User: The target is Flavin reductase like domain-containing protein.

Target sequence: MLNHGPTILITSRDSQSQRRNIMAAAWSVPVEFSPPRVAIIVDKSTWSRELIEASGAFGICVPAAQFVDLAYAVGSTTGRDQDKFAAFDIQASESQHFGVPLLEESCVAWMECRLLPETEAQQAYDTLFGEVVTAAADNRVFYDGRWHFDDSNSALHTLHHLGGGQFVTVANTLTAKTTR

Starting minibinder: GRKVIVFDFLGEALQIVREILKSAGKDDFSDEEVEELLNLLKDATRLGDKEAEKELKEIAKKFGLSEDLIQKIYEAVEKYFIKEAAALFAYQSQ

A model of the two together, with the target as the first chain:
Amino acid sequence: MLNHGPTILITSRDSQSQRRNIMAAAWSVPVEFSPPRVAIIVDKSTWSRELIEASGAFGICVPAAQFVDLAYAVGSTTGRDQDKFAAFDIQASESQHFGVPLLEESCVAWMECRLLPETEAQQAYDTLFGEVVTAAADNRVFYDGRWHFDDSNSALHTLHHLGGGQFVTVANTLTAKTTR
Amino acid sequence: GRKVIVFDFLGEALQIVREILKSAGKDDFSDEEVEELLNLLKDATRLGDKEAEKELKEIAKKFGLSEDLIQKIYEAVEKYFIKEAAALFAYQSQ
């Protein structure tokens, strides 16, 4: 029942072969921020897993709600025998330090990650730890150091997959009271 | 119209290390050595206080730098990440 986390697109590229991939995932978590580190789950049988292990790097892109169909399509097809960027006409740039793909038009946040050498967790639990070396966000939804979601930017809200291609977006903001 | 806010954590941290080394008259290190030093300091942040102190002494010995200089670099790098990475992490969790 923890399967409705924020939808992310994990990107990878091997600089020697120039092969690249993109996959959808919902199993990610920030681990700490000094330096900022994340954990993602990437099944050992996937093409992305092979590219990430070969290159030592991966990208994390957060798709905008209006691109839900693209997010579902990249998550429900294999990239092992095709370049999904070409197949789905995805415009991407290369990240600053490792050259991983960052989607230009369909996302609101981007992180460039170095794979950390946590090989035991990686082998046993398909858990990849990454250090976030650069990050970026669209200032229509991320400003003053936090996310802002309201009716004016609803097309840019995050996606949360429920299964079978059903997604929800964020709801109204709630502000908790500080009691005495 | 759209503006993107960018955080270059690696680039900024490397610059901090270089500036402190330069101000201490220790600007003979290659780019590869500076990056290695930074990576060791980042790995030390994962340790408890006593273990981190021991690791910093080993780092100082490895690079031929004083323990005081290594401590200064370590604290500057840590302070940078706490300041900059809080926006990435803390606002999502609060």

Expert: All structures and binding outcomes here are computed, not measured.

User: Might Arg2 to Lys, Asp8 to Gln and Thr45 to Gln weaken the binder? Its Arg2 forms a salt bridge with target Asp138, hydrogen-bonds to the Glu104 backbone and lies against Trp110. Binder Asp8 hydrogen-bonds to target Gln96 and His97, and binder Thr45 to the target's Ser34 backbone.

Expert: Yes, predicted binding is far weaker, so the parent sequence stays. No reliable bound arrangement emerges. Lysine keeps the charge but lacks arginine's flat, multiply hydrogen-bonding tip, which may matter, though any of the replacements could be responsible.

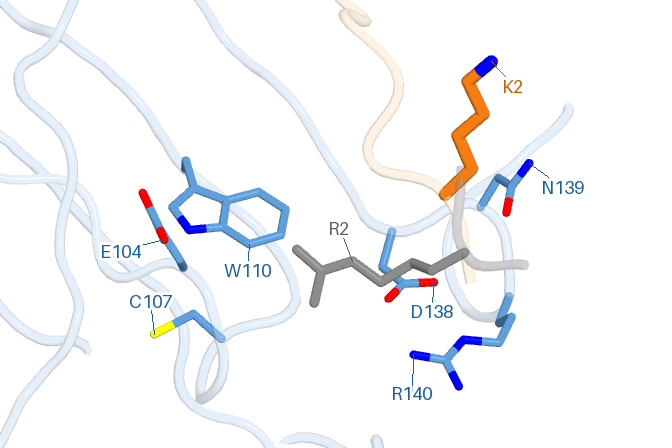
Arg2 to Lys near target Glu104, Trp110 and Asp138, with the old side chain gray, the new one orange and target residues blue. Throughout, dashed lines are the polar contacts of just the one model drawn; the text follows the consensus of the predictions, so the two can differ.

User: Tell me what Val77 to Leu, Phe89 to Trp and Ala90 to Gly do to affinity. Phe89 only grazes target Pro30 and Phe33; the others have no lasting contact.

Expert: They raise predicted affinity, and this variant becomes the parent sequence. Trp89 nestles against target Pro30, Phe33, Pro36, Met111 and Val132 and hydrogen-bonds to the Glu32 backbone. Leu77 and Gly90 add little contact, and binder Asp8 loses its hydrogen bonds. The larger ring probably fills a hydrophobic patch, although its effect is not isolated.

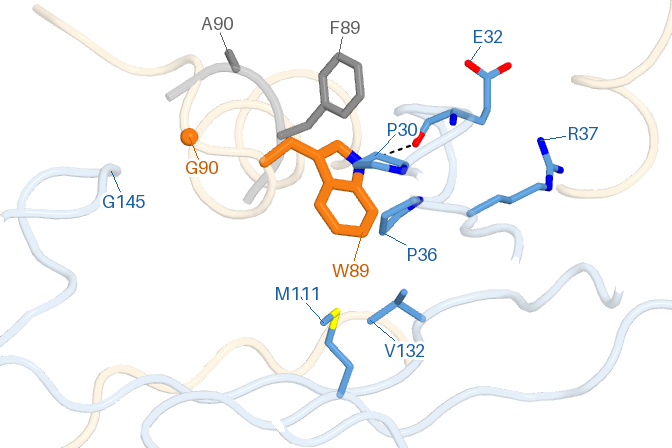
Phe89 to Trp and Ala90 to Gly, with target Pro30, Glu32, Pro36, Met111 and Val132.

User: Say we introduce Arg46 to Pro and Leu88 to Glu. Arg46 rests on target Arg37 and pairs with Glu118, while Leu88 touches target Pro36. Gain, loss or no real change?

Expert: A large predicted loss, so neither is kept. Pro46 loses both contacts, and Glu88 merely brushes target Gly145. Proline may distort the binder's helix, and a carboxylate is a poor substitute for leucine's nonpolar contact.

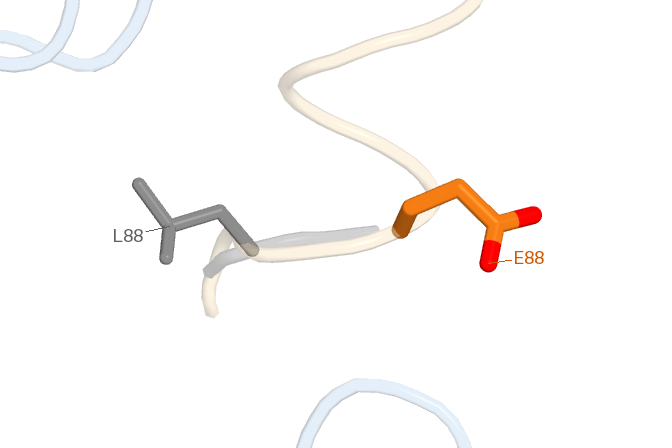
Leu88 to Glu, with the old binder overlaid on the new pose and no target residue near enough to draw.

User: Is complex formation favoured by Arg2 to Gln, Asp8 to Glu and Phe9 to Ile? Arg2 pairs with target Asp138, Asp8 skims target Gln96 and His97, and Phe9 contacts target Pro36, Val132 and Val133.

Expert: It is strongly disfavoured in the predictions, with no dependable pose, and the parent sequence stands. Glutamine cannot form the salt bridge, and isoleucine's branching may fit poorly, but the effects cannot be separated.

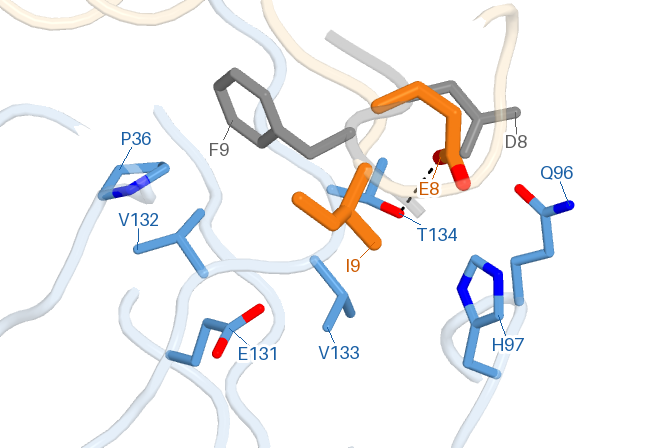
Phe9 to Ile and Asp8 to Glu, with target Pro36, His97, Val132 and Val133.

User: What would you anticipate from Lys3 to Asn, Arg46 to Gln and Ala86 to Leu? Lys3 bonds backbone to backbone with target Asn139, Arg46 pairs with target Glu118, and Ala86 hardly reaches target Phe33.

Expert: A predicted decline, so these are dropped. Asn3 keeps the backbone bond and Leu86 meets target Phe33. Gln46 trades the salt bridge for a hydrogen bond to the target's Ser34 backbone, and binder Thr45 loses its hydrogen bonds. The missing charge is a plausible cause.

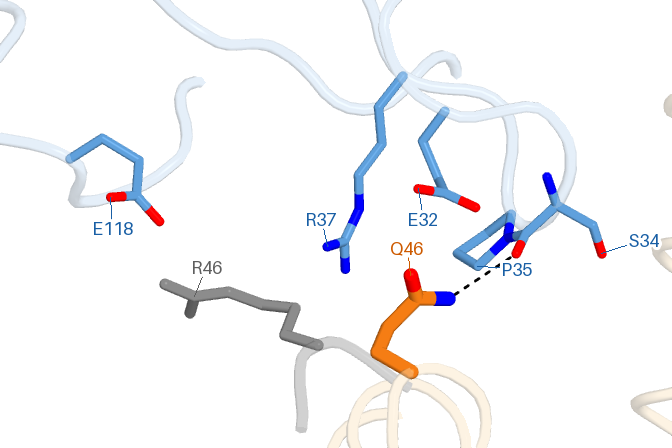
Arg46 to Gln, with target Ser34, Arg37 and Glu118.

User: Would Lys3 to Ser and Ile5 to Leu make a weaker binder? The old residues make backbone bonds to target Asn139 and Ala137 respectively, and Ile5 touches target Asn139 and Tyr143.

Expert: Not weaker, just about equivalent in the predictions, and the parent sequence stays. Both backbone bonds survive, Ser3 adds a hydrogen bond to target Asn139, and Leu5 leans on target Phe142. Reliance on backbone pairing may explain the tolerance.

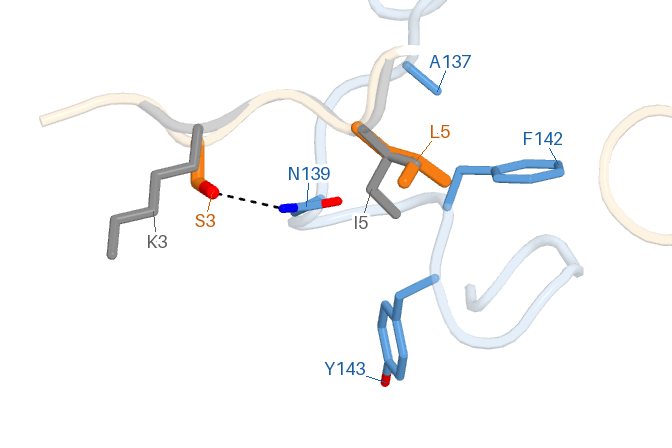
Ile5 to Leu and Lys3 to Ser, with target Ala137, Asn139, Phe142 and Tyr143.

User: What do Phe9 to Leu, Ala85 to Gly and Ser93 to Pro do to affinity? Phe9 sits against target Pro36, Val132 and Val133, Ala85 against target Phe33, and Ser93 has no persistent partner.

Expert: They leave predicted affinity about unchanged and are not adopted. Leu9 retains phenylalanine's contacts, suggesting that a ring is unnecessary there. Gly85 largely lets go of target Phe33, and Pro93 remains unengaged.

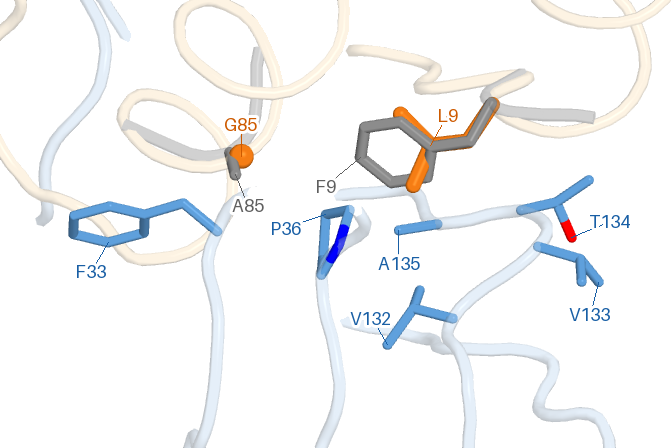
Phe9 to Leu and Ala85 to Gly, with target Phe33, Pro36, Val132 and Val133.

User: Suppose we make Val4 to Leu and Ile5 to Val. Val4 touches target Trp110 and Ala137; Ile5 touches target Asn139 and Tyr143. Gain, loss or neither?

Expert: A predicted gain, giving a new parent sequence. Leu4 stays on target Trp110, and Val5 keeps target Asn139 and the Ala137 backbone bond but leaves Tyr143. Binder Leu88 and Gln92 pick up target Val132 and Gly145 respectively. The strand may seat better, though the local contacts do not explain the gain.

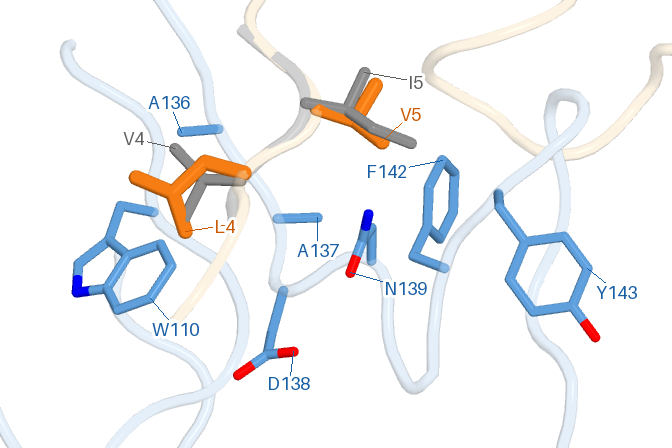
Ile5 to Val and Val4 to Leu, with target Trp110, Ala137, Asn139 and Tyr143.

User: Do Phe7 to Met, Leu10 to Phe and Phe81 to Lys favour the complex? Phe7 lies on target Ala135, Leu10 on target His97, and Phe81 across target Ser34, Pro35 and Pro36.

Expert: They are predicted to disfavour it strongly, and are discarded. Met7 and Phe10 preserve the old contacts, while Lys81 hydrogen-bonds to target Ser34 but loses Pro36. A flexible, charged chain probably covers the prolines less well than a ring, though the other replacements may contribute.

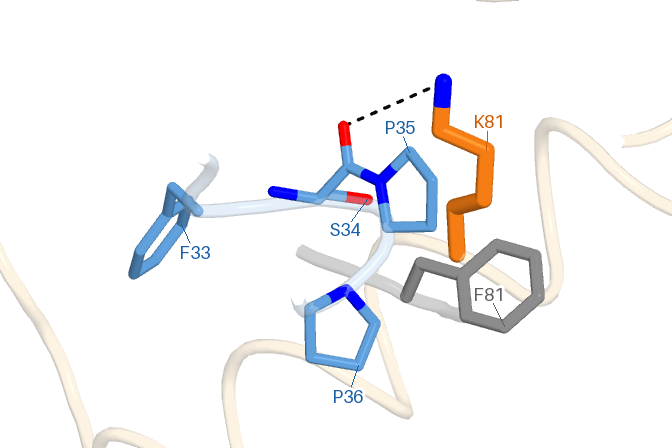
Phe81 to Lys, with target Ser34, Pro35 and Pro36.

User: What would you expect from Glu58 to Lys, Phe81 to Tyr and Gln92 to Thr? Glu58 has no stable contact, Phe81 covers target Ser34 through Pro36, and Gln92 touches target Gly145.

Expert: Essentially no predicted change, so the parent sequence remains. Tyr81 covers the same residues, presumably because the ring is preserved. Lys58 finds no partner, and Thr92 only skims target Arg146.

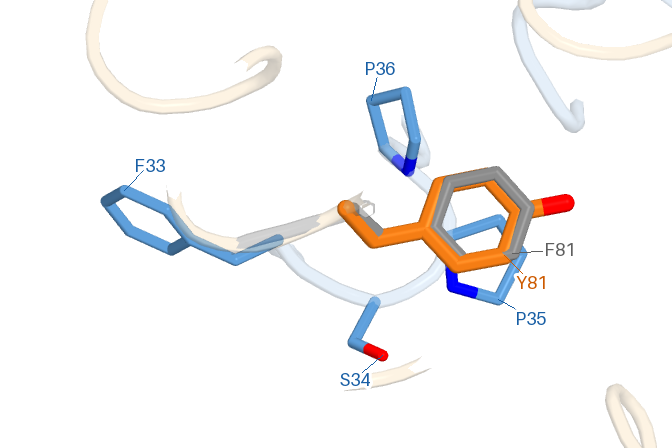
Phe81 to Tyr, with target Ser34, Pro35 and Pro36.

User: I wonder whether Arg2 to Val and Asp8 to Ala weaken binding. Arg2 engages target Glu104, Trp110 and Asp138, while Asp8 lightly touches target Gln96, His97, Val133 and Thr134.

Expert: Yes, predicted binding is much weaker, and both are rejected. Val2 holds no lasting contact, and Ala8 just grazes target Val133. Valine probably lacks the reach and polarity for this acidic site. However, these two positions have changed together each time, so either could matter.

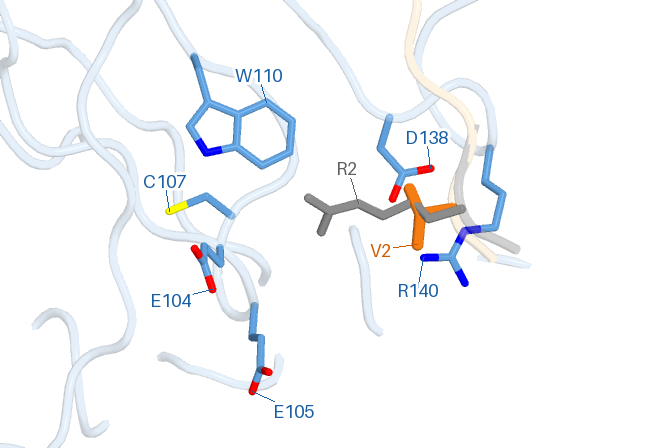
Arg2 to Val, with target Glu104, Trp110 and Asp138.

User: How do Val5 to Ile, Phe81 to Trp and Gly90 to Lys affect affinity? Val5 touches target Asn139, Phe81 spans target Ser34 through Pro36, and Gly90 brushes target Gly145 and Arg146.

Expert: They lower predicted affinity sharply and are not kept. Ile5 regains target Tyr143, Lys90 adds nothing, and Trp81 loses target Pro36, as lysine did there. Tryptophan may be too bulky to lie across both prolines, though this variant also undoes part of an earlier gain at position 5.

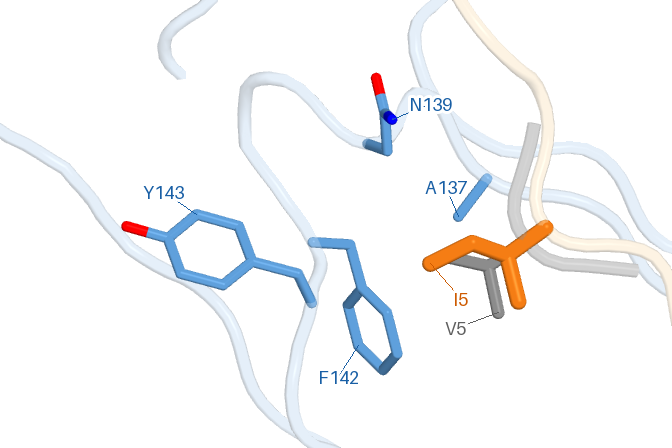
Val5 to Ile, with target Ala137, Asn139 and Tyr143.

User: Say we try Val6 to Glu and Leu40 to Ala. Val6 scarcely meets target Ala135 and Ala136, and Leu40 has no regular contact. Gain, loss or no real change?

Expert: No real change is predicted, and the parent sequence stays. Glu6 remains marginal and Ala40 unengaged, so neither side chain seems important to the interface.

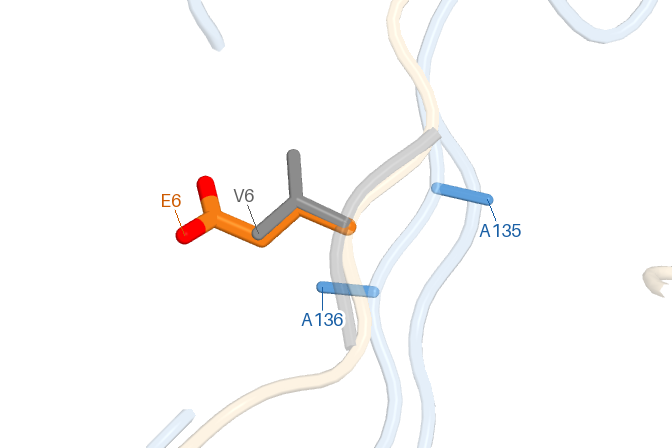
Val6 to Glu, with target Ala135 and Ala136.

User: Is the complex favoured or disfavoured by Ser23 to Glu, Lys42 to Asn and Phe81 to Tyr? Ser23 has no steady partner, Lys42 pairs with target Glu131 but sits near Arg114, and Phe81 covers target Ser34 through Pro36.

Expert: Favoured, by prediction, and this becomes the parent sequence. Asn42 hydrogen-bonds to target Glu131, and binder Asp43 gains a salt bridge to target Arg114. Glu23 stays unengaged and Tyr81 keeps the ring's contacts. Removing repulsion from target Arg114 is the likeliest explanation, though it is not tested alone.

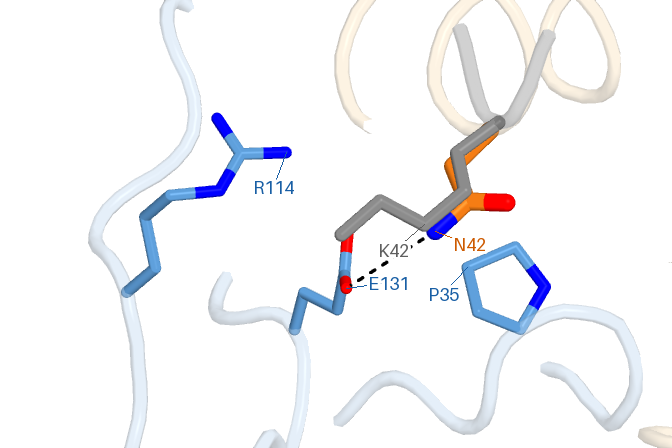
Lys42 to Asn, with target Pro35, Arg114 and Glu131.

User: What outcome would you anticipate for Asn39 to Phe, Leu40 to Ala and Ile82 to Arg? Asn39 rests on target Arg114, Leu40 is unengaged, and Ile82 skims target Phe33 and Ser34.

Expert: Much the same predicted binding, so none is retained. Phe39 also rests on target Arg114, Ala40 stays unengaged and Arg82 remains peripheral. The similar contacts probably explain the similar result.

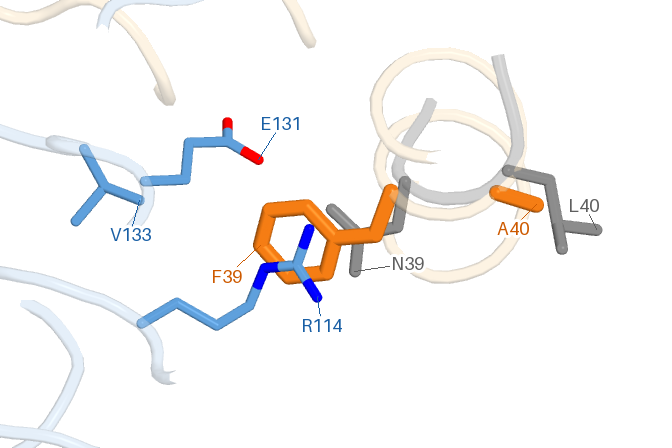
Asn39 to Phe and Leu40 to Ala, with target Arg114, Glu131 and Val133.

User: Might Phe9 to Leu, Asn39 to Phe and Glu78 to Asp give a weaker binder? Phe9 contacts target Pro36, Val132 and Val133, Asn39 contacts target Arg114, and Glu78 hardly touches target Ser34.

Expert: Stronger, in fact, in the predictions, and the parent sequence takes on all three. Leu9 and Phe39 keep the old contacts, while the shorter Asp78 hydrogen-bonds to target Ser34. That bond may be the difference, since the other two appeared in neutral variants, but a combined effect is possible.

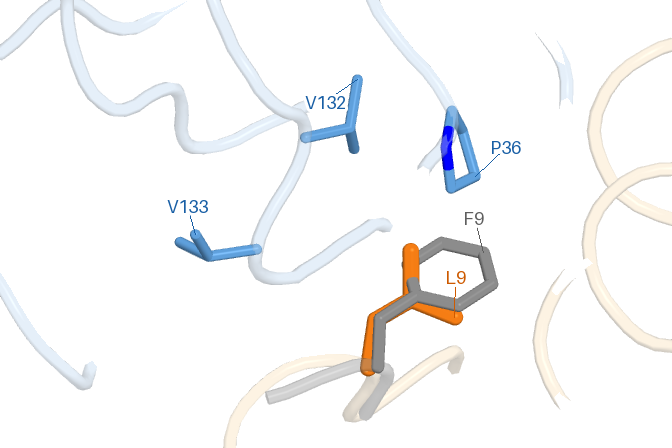
Phe9 to Leu, with target Pro36, Val132 and Val133.

User: Tell me what Leu10 to Thr and Gly11 to Ala do to affinity. Leu10 touches target His97 and bonds backbone to backbone with Val133; Gly11 grazes target His97.

Expert: Predicted affinity stays about level, as does the parent sequence. Thr10 preserves those contacts and Ala11 remains marginal, suggesting that the backbone bond matters more than leucine's bulk.

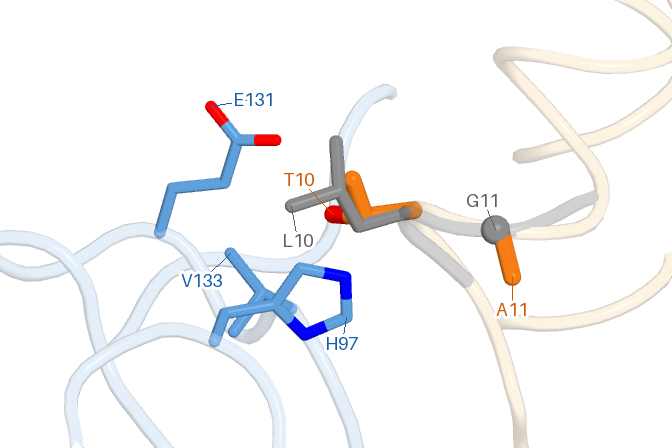
Leu10 to Thr and Gly11 to Ala, with target His97, Glu131 and Val133.

User: Say we engineer Asp8 to Glu, Asn42 to Lys and Arg46 to Gln. Asp8 skims target Gln96 and His97, Asn42 hydrogen-bonds to target Glu131 and Arg37, and Arg46 pairs with target Glu118. Gain, loss or neither?

Expert: A large predicted loss, so the parent sequence stands. Glu8 stays marginal. Lys42 pairs with target Glu131 but again sits near Arg114, which loses its bridge to binder Asp43. Gln46 abandons target Glu118 for Glu32 and Ser34. A disrupted charge network probably contributes, though every variant replacing Asp8 also fares badly.

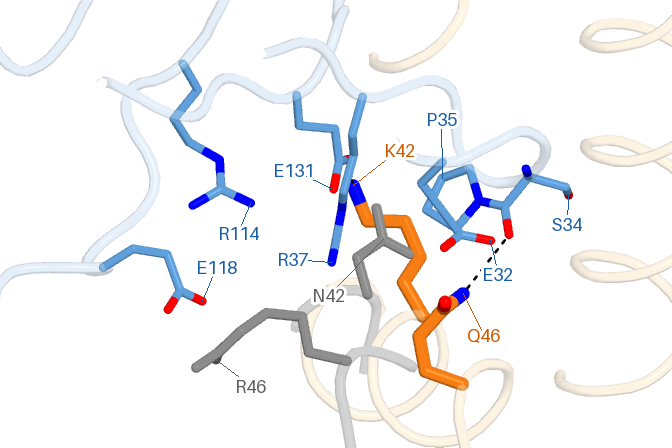
Asn42 to Lys and Arg46 to Gln, with target Ser34, Arg114, Glu118 and Glu131.

User: Which design is best overall, and what does this target want?

Expert: The best carries Leu4, Val5, Leu9, Glu23, Phe39, Asn42, Leu77, Asp78, Tyr81, Trp89 and Gly90. It is predicted to bind far better than the starting design, with a confidently modelled interface.

Final sequence: GRKLVVFDLLGEALQIVREILKEAGKDDFSDEEVEELLFLLNDATRLGDKEAEKELKEIAKKFGLSEDLIQKIYEALDKYYIKEAAALWGYQSQ

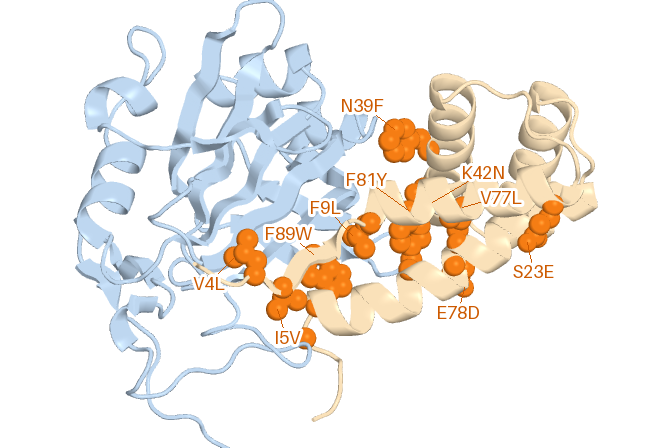
The whole final complex, with the target pale blue, the binder pale orange and side chains that differ from the start as orange spheres.

The predictions favour a binder whose backbone at positions 3, 5, 7, 9 and 10 pairs with the target stretch from Val133 to Asn139, with leucine at 4, valine at 5, and leucine or phenylalanine at 9. They favour binder Trp89 in the hydrophobic patch around target Phe33, Met111 and Val132, and phenylalanine or tyrosine at 81 over target Pro35 and Pro36.

Among polar contacts, they favour binder Arg2 by target Asp138, Arg46 by target Glu118, neutral Asn42 by target Glu131, Asp43 by target Arg114, and Thr45 and Asp78 by target Ser34. Although these lessons come from combined replacements, the predictions argue against replacing binder Arg2, Asp8 or Arg46, and against lysine at 42, lysine or tryptophan at 81, and glutamate at 88.